Researcher: The starting design is a nanobody against a DUF6455 domain-containing protein from Salibaculum.

Target: MTKLGDTREHYWLMLGMARARGVDLGQAMKDGRLSAPDYAEMVTACRSCTQPGACRKLLDSHASLATGPGYCVNQDKLSALAE

Starting design: QVQLVESGGGLVQAGGSLRLSCVVSGSVSSIYGMGWYRQAPGKQRELVAAILMFDVTEYVDSVKGRFTISKDNAKKTVYLQMNSLKPEDTADYFCNLWVDSPHGADVWGQGTQVTVSS

This is the structural model for those sequences.
Amino acid sequence: MTKLGDTREHYWLMLGMARARGVDLGQAMKDGRLSAPDYAEMVTACRSCTQPGACRKLLDSHASLATGPGYCVNQDKLSALAE
Amino acid sequence: QVQLVESGGGLVQAGGSLRLSCVVSGSVSSIYGMGWYRQAPGKQRELVAAILMFDVTEYVDSVKGRFTISKDNAKKTVYLQMNSLKPEDTADYFCNLWVDSPHGADVWGQGTQVTVSS
């Protein structure tokens, strides 16, 4: 995979997934649990995902998710932040 | 109720520099990011540079190392410093605020024309 997905589209999906997983990315930054480079990496990782349509449909149908979908490249990071 | 006004465009020789400004007026509740886009005649509008929360920036490959996006929160202004300009950078440049969810309305300015002559 040599091209990344659209920045605005994936940024909104990343923010939506964090919300659905109960992760407040802004608070994690304030607490020192998430660095700015980590945040940038999460955006880029989401842009590498080939399933933005499935992600959008899932987020449209669910206000919260106990676990993320298997295709989400940020699943482990979000699970660690949700602790 | 929010408006964007771009300025700073003009005619410049190849190799030259311009600094675009985008002044935000009106009330917004949350800004998740801001983008500069450009559109040349007959082409689709493309994202050139974005500044996200925590000053995380992204650039399209063709402008990396030449363009810099920045902001001044006190002046409610987003800048695009364009160096080493090339004729292929000729386009209308638009700023865009990312203030709503993916189904919300985009907020766009009128644009500012940049023309780079050889």
């Amino acid at each position: 995979m040599t091209k990344l997905g659209d920045t605005r589209e994936h940024y909104w999906l990343m923010l939506g997934m964090a919300r659905a997983r109960g992760v407040d990315l802004g608070q994690a930054m304030k607490d020192g649990r998430l660095s700015a480079p980590d945040y940038a990496e999460m955006v880029t990782a989401c842009r590498s995902c080939t399933q933005p349509g499935a992600c959008r449909k899932l987020l449209d149908s669910h206000a919260s998710l106990a676990t993320g979908p298997g295709y989400c490249v940020n699943q482990d990071k979000l699970s660690a932040l949700a602790e | 109720q929010v408006q964007l006004v771009e300025s700073g465009g003009g005619l410049v020789q190849a190799g030259g520099s311009l600094r675009l400004s985008c002044v935000v007026s009106g009330s917004v509740s949350s800004i998740y990011g801001m983008g500069w886009y450009r559109q040349a005649p007959g082409k689709q509008r493309e994202l050139v540079a974005a500044i996200l929360m925590f000053d995380v920036t992204e650039y399209v490959d063709s402008v990396k190392g030449r363009f810099t996006i920045s902001k001044d929160n006190a002046k409610k202004t987003v800048y695009l410093q364009m160096n080493s300009l090339k004729p292929e950078d000729t386009a209308d440049y638009f700023c865009n605020l990312w203030v709503d969810s993916p189904h919300g309305a985009d907020v766009w300015g009128q644009g500012t024309q940049v023309t780079v002559s050889s």

How does it sit?

Modeller: It lies against the target's helices. Numbering runs sequentially along each chain, with no antibody scheme. In CDR1, Y32 touches target W12 and L15 and makes a backbone hydrogen bond to Y11. In CDR2, L52, M53, F54 and V56 cover target Y11, M29, Y39, A40 and V43, while E58 forms a salt bridge with R47. In CDR3, W98 rests against target R8 and Y11, and D106 pairs with R8. Framework L47 meets target T7. All structures and binding effects here are computed estimates, untested by experiment.

Researcher: Does F54->M in CDR2 improve, impair or maintain binding?

Modeller: It likely impairs it. The binder's F54 lies against target M29 and Y39, and with methionine the model finds no reliable placement. A flexible chain may fill that space less well than a flat ring.

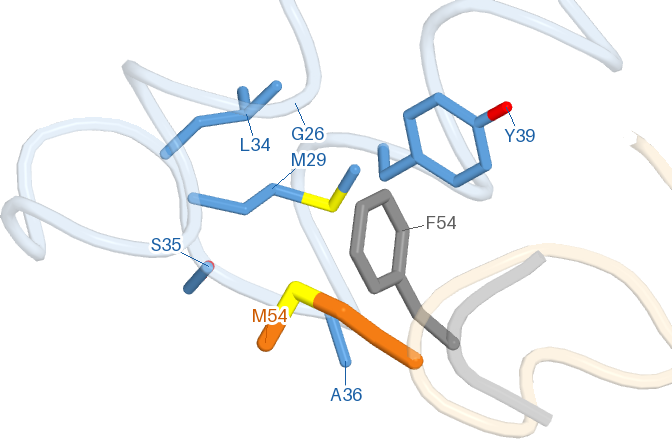
F54->M near target M29 and Y39, with the old side chain gray, the new one orange and target residues blue. Only one of the repeated predictions is pictured each time, with dashes for its possible hydrogen bonds; the discussion ignores those that don't recur across predictions.

Researcher: Does the CDR3 mutant W98->I retain, exceed or fall short of the binding of the running best?

Modeller: It is predicted to fall far short. Tryptophan spreads against target R8 and Y11, whereas the mutant has no dependable pose. Isoleucine is hydrophobic too, but probably too small to span both.

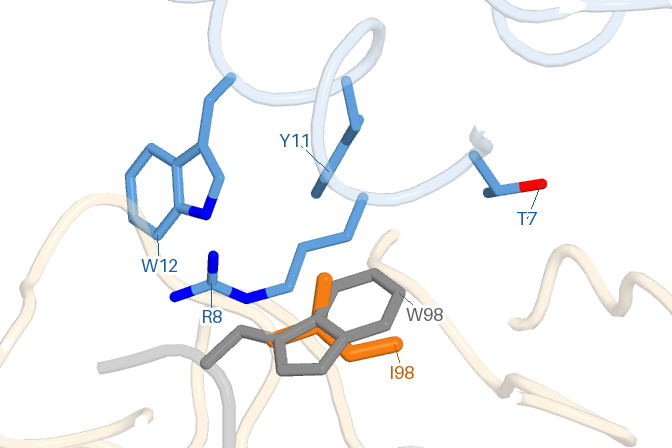
W98->I laid onto the earlier pose, beside target T7, R8, Y11 and W12.

Researcher: Will the target be bound less tightly after V56->N in CDR2?

Modeller: Yes, less tightly, by prediction. Valine touches target A40, and asparagine leaves the docking uncertain. An alanine's methyl group offers an amide no hydrogen-bond partner, which may be the difficulty.

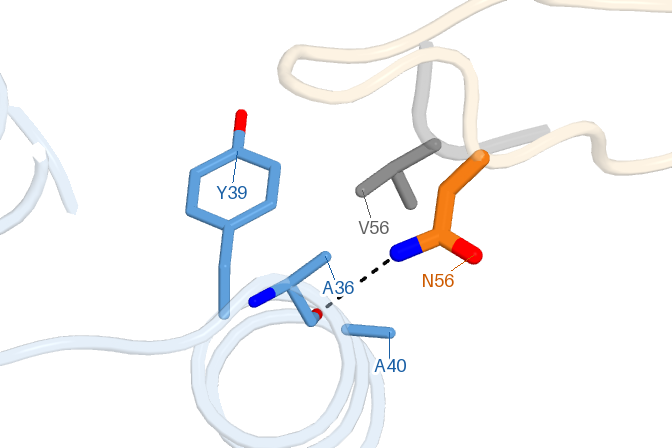
V56->N with target A36, Y39 and A40.

Researcher: What is the estimate for D100->L in CDR3?

Modeller: It likely impairs binding. The aspartate only grazes target W12, and the leucine mutant cannot be placed with confidence. So light a contact explains little, though simply making this position hydrophobic is evidently not enough.

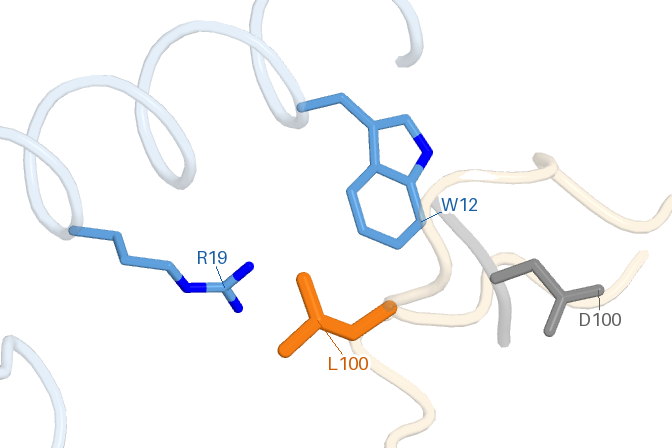
D100->L laid onto the earlier pose, near target W12 and R19.

Researcher: How does W98->M compare with the running best?

Modeller: It falls short in the predictions, with no settled pose. Methionine is longer than isoleucine, but also lacks the broad aromatic face that seems to suit target R8 and Y11. The starting design remains the running best.

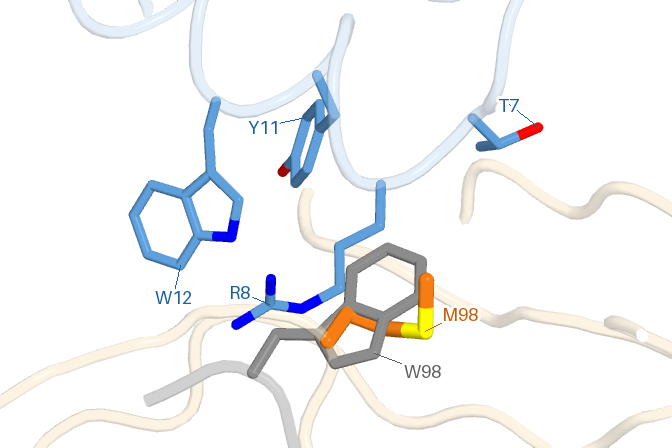
W98->M laid onto the earlier pose, beside target T7, R8, Y11 and W12.

Researcher: Will G104->E in CDR3 loosen the hold on the target?

Modeller: No, the predicted binding is much tighter, and this becomes the running best. Neither residue touches the target consistently, but contacts shift elsewhere. Binder Y32 and N96 gain hydrogen bonds to target R8, and Y32 also leans against it. Y32 loses its backbone bond to target Y11, M53 leaves target Y39, and E58 loses its salt bridge to target R47. Replacing a flexible glycine may favor a different loop shape, though the contacts don't establish the cause.

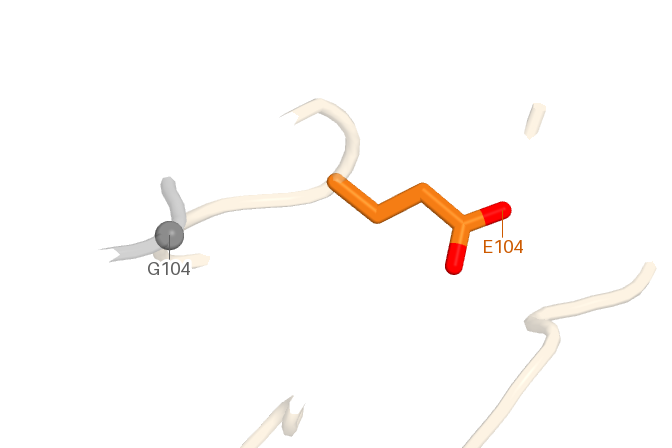
G104->E, with the old binder laid onto the new pose and no target residue near enough to draw.

Researcher: With E104 in place, does W98->M help, hurt or make no difference?

Modeller: It likely hurts badly. Tryptophan now touches target T7 as well as R8 and Y11, and methionine again yields no trustworthy pose. The rearranged interface appears to need the ring too.

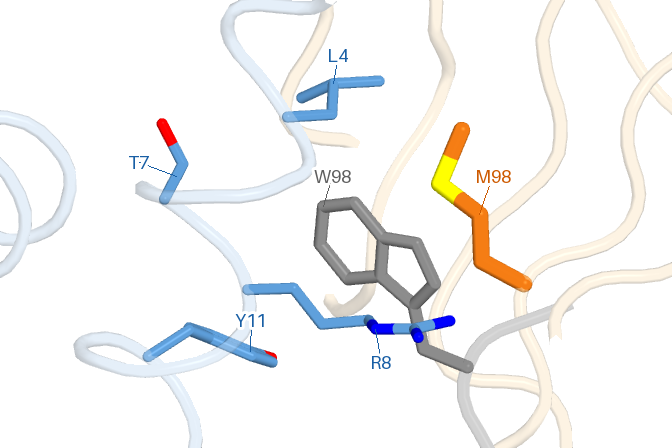
W98->M with target L4, T7, R8 and Y11.

Researcher: Does V99->T in CDR3 match, beat or trail the running best?

Modeller: It is expected to trail by a wide margin. Both residues just brush target R8. Binder D100 loses a hydrogen bond to target W12, while Y32 regains its backbone bond to target Y11. Threonine has nearly valine's shape, so its hydroxyl may disturb the loop, but these contacts hardly explain so large a loss.

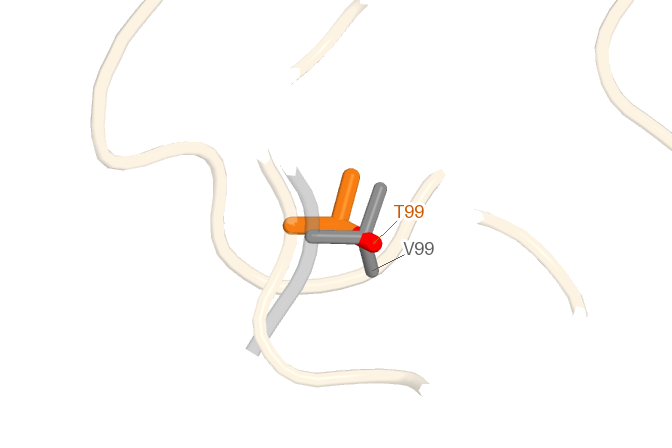
V99->T, with no target residue near enough to draw.

Researcher: Is the target held less tightly after F54->M on this background?

Modeller: Yes, much less tightly, the model suggests. Phenylalanine here meets target G26, M29 and Y39, and the mutant has no well-defined placement. Glycine leaves the helix backbone exposed, which plausibly suits a flat ring.

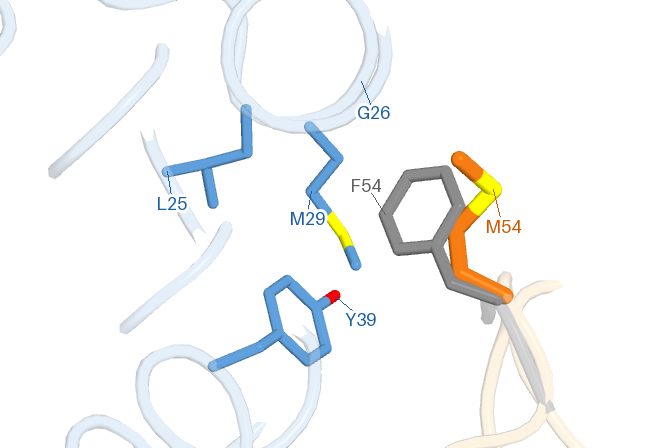
F54->M laid onto the earlier pose, near target L25, G26, M29 and Y39.

Researcher: Would L52->Q in CDR2 improve, impair or maintain binding?

Modeller: It likely impairs it severely. Leucine nestles against target Y11 and V43, and with glutamine the complex is no longer predicted reliably. Burying an amide there probably costs its bonds to water without replacing them.

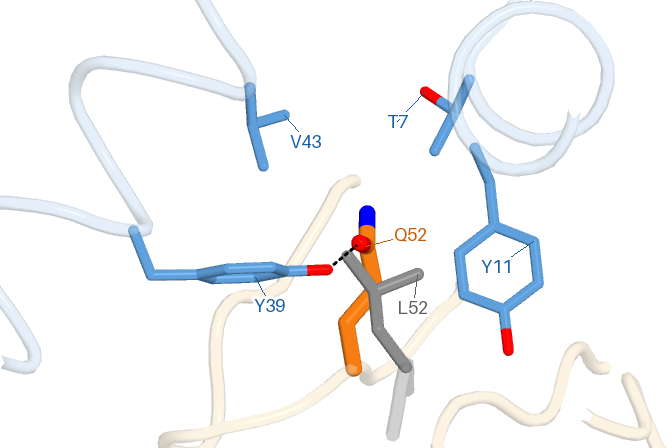
L52->Q with target T7, Y11, Y39 and V43.

Researcher: Where does V56->I stand against the running best?

Modeller: It is predicted to fall short. Valine touches target Y39 and A40; isoleucine keeps Y39 but trades A40 for A36. Binder D100 also gains a salt bridge to target R19, without a net benefit. Since asparagine also fared worse, the site may select for both small size and nonpolar character.

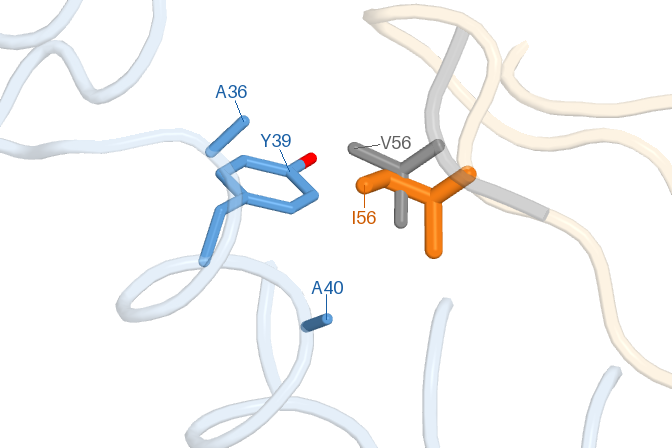
V56->I with target A36, Y39 and A40.

Researcher: Will binding be weaker after E58->Y in CDR2?

Modeller: No, it is modelled as stronger, and Y58 joins E104 in the running best. The glutamate, already without its salt bridge, only skims target A40, V43, T44 and R47. Tyrosine lies against T7, A40 and V43 and hydrogen-bonds to T44 and R47. A ring with a polar tip seems well matched to this mixed surface. Elsewhere, binder V56 exchanges target A40 for M29, V99 gains a backbone bond to target R8, and W98 leaves target T7.

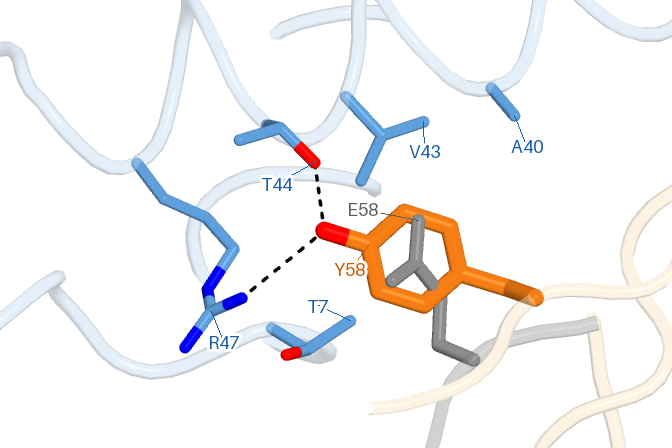
E58->Y with target T7, A40, V43, T44 and R47.

Researcher: With Y58 present, what is the estimate for F54->M?

Modeller: It likely impairs binding, though this time the mutant has a clear pose. Phenylalanine touches target L25, G26, M29 and Y39. Methionine keeps G26 and M29 and reaches K30, but gives up L25 and Y39, suggesting poorer filling of the hydrophobic patch. Binder V99 also loses its backbone bond to target R8.

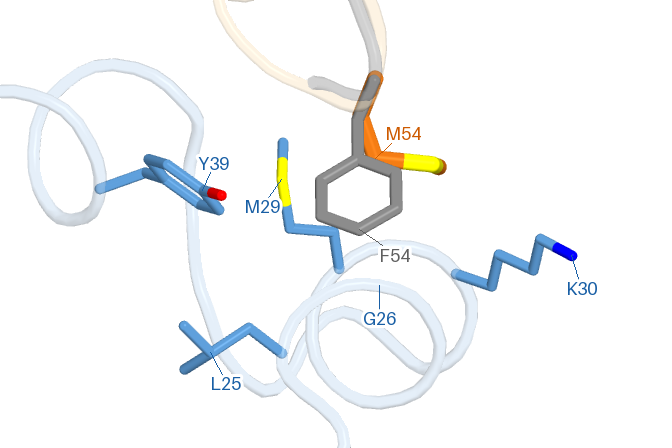
F54->M with target L25, G26, M29, K30 and Y39.

Researcher: Does M53->E in CDR2 retain, exceed or fall short of the running best's binding?

Modeller: It falls far short, by prediction. The backbone bond to target Y11 survives, but the contact with L15 goes. Binder Y32 and V99 each lose a hydrogen bond to target R8 as well. A charge beside leucine is probably unfavorable and may unsettle the neighboring loops.

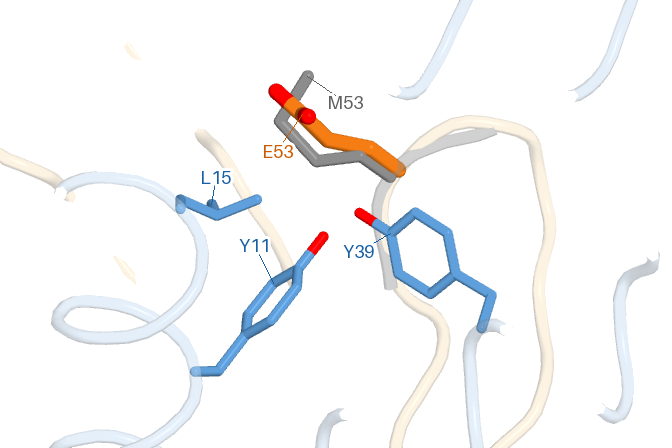
M53->E with target Y11, L15 and Y39.

Researcher: Will W98->M weaken binding now that the binder carries Y58?

Modeller: Yes, greatly, according to the model. The tryptophan's contacts with target R8 and Y11 give way to an uncertain pose. Y58's added grip apparently cannot make up for the missing ring.

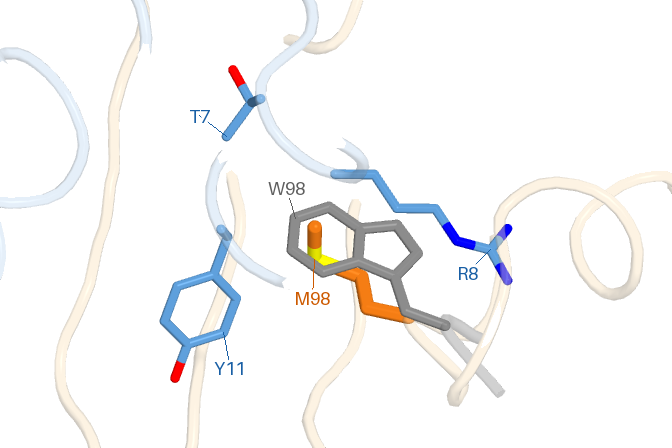
W98->M laid onto the earlier pose, beside target T7, R8 and Y11.

Researcher: Does D100->W improve, impair or maintain binding?

Modeller: It likely improves it, and W100 is carried into the running best. Aspartate at this stage touches target W12; tryptophan covers both W12 and L15, although binder V99 loses its backbone bond to target R8. The wide ring may bury surface that leucine could not, but D100->L was made in the starting design, so background could matter too.

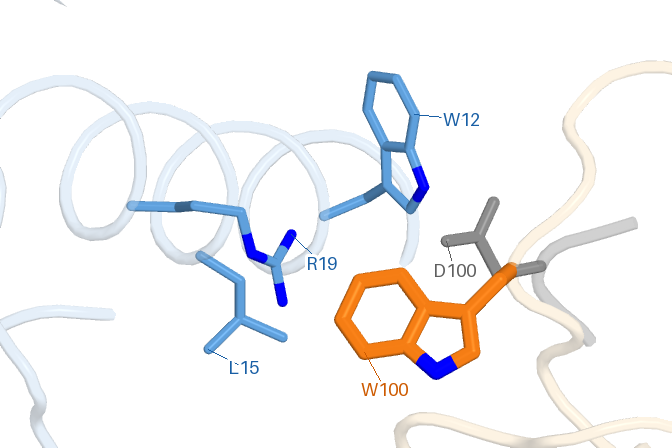
D100->W with target W12, L15 and R19.

Researcher: How does the CDR1 mutant Y32->M measure up to the running best?

Modeller: It is expected to fall far short. Tyrosine touches target R8, Y11, W12 and L15 and hydrogen-bonds to R8's side chain and backbone. Methionine keeps the other neighbors and makes a backbone bond to Y11, but loses R8 entirely. That points to the ring and hydroxyl as an anchor on the arginine.

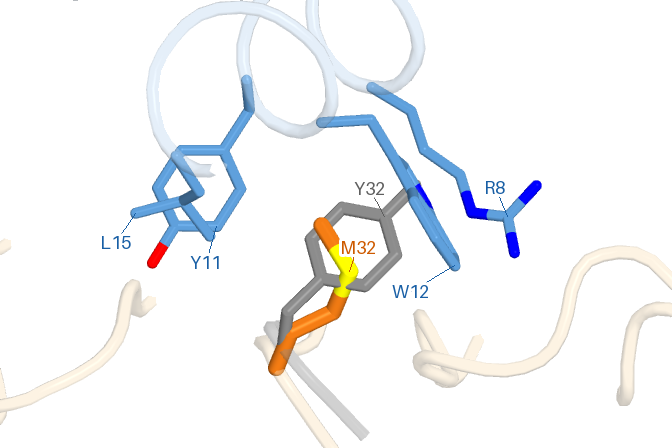
Y32->M with target R8, Y11, W12 and L15.

Researcher: With W100 nearby, is the target bound less tightly after W98->M?

Modeller: Yes, far less tightly in the predictions. Once more, no convincing pose remains without the ring against target R8 and Y11. W100 covers a different patch and seems unable to stand in.

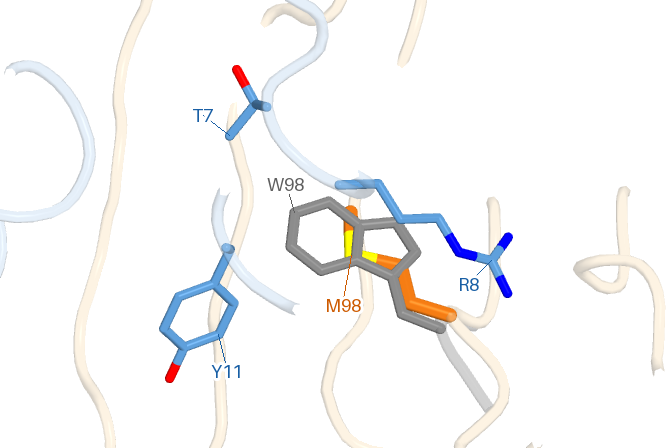
W98->M laid onto the earlier pose, with target T7, R8 and Y11.

Researcher: Is F54->W likely to help, hurt or leave binding unchanged?

Modeller: It likely hurts a great deal. Tryptophan touches the same target residues as phenylalanine, L25, G26, M29 and Y39, so the contacts alone don't explain the loss. With methionine also worse, the site may require phenylalanine's particular size and shape.

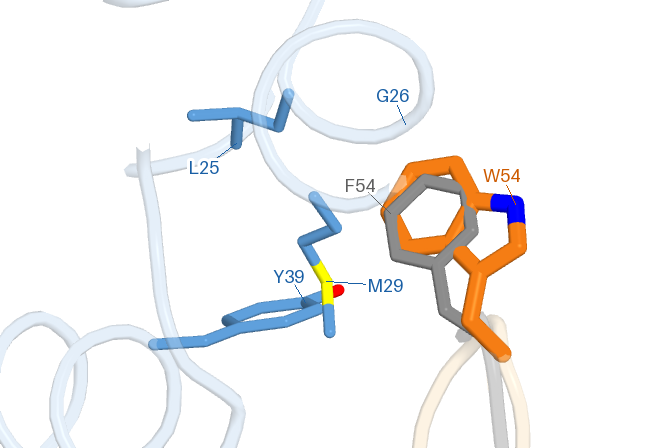
F54->W with target L25, G26, M29 and Y39.

Researcher: Which design comes out best overall?

Modeller: The one carrying E58->Y, D100->W and G104->E. Its modelled interface is confident, and its predicted binding is far better than the starting design's.

Final design: QVQLVESGGGLVQAGGSLRLSCVVSGSVSSIYGMGWYRQAPGKQRELVAAILMFDVTYYVDSVKGRFTISKDNAKKTVYLQMNSLKPEDTADYFCNLWVWSPHEADVWGQGTQVTVSS

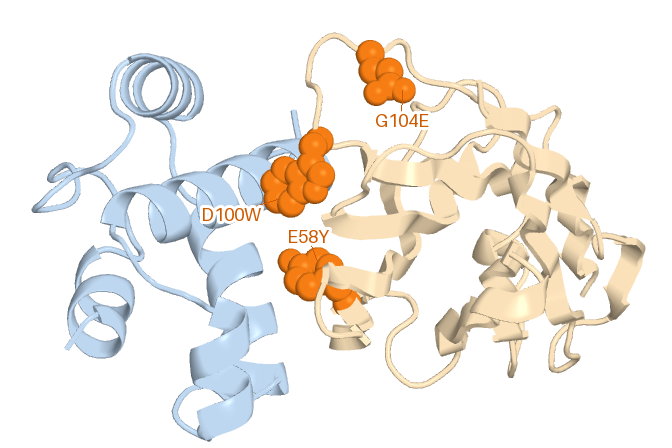
The whole final complex, with the target pale blue, the binder pale orange and the side chains that differ from the start as orange spheres.

Researcher: What does this target want from a binder?

Modeller: The predictions favor aromatic side chains over the helix carrying target R8, Y11, W12 and L15, supplied by binder Y32, W98 and W100. Target R8 also takes hydrogen bonds from binder Y32 and N96 and a salt bridge from D106, although those last two positions were never varied.

In CDR2, they favor closely fitted nonpolar residues: L52 against target Y11 and Y39, M53 against L15, F54 against L25, G26, M29 and Y39, and a small V56 by M29, A36 and Y39. At binder position 58, tyrosine offers a ring for target T7, A40 and V43 and hydrogen bonding for T44 and R47. With little or no direct contact, binder E104 and V99 are also preferred, perhaps for loop shape.

They argue against polar or charged replacements at binder positions 52, 53 and 56, giving up the rings at 32, 54 and 98, and extra bulk at 54 or 56.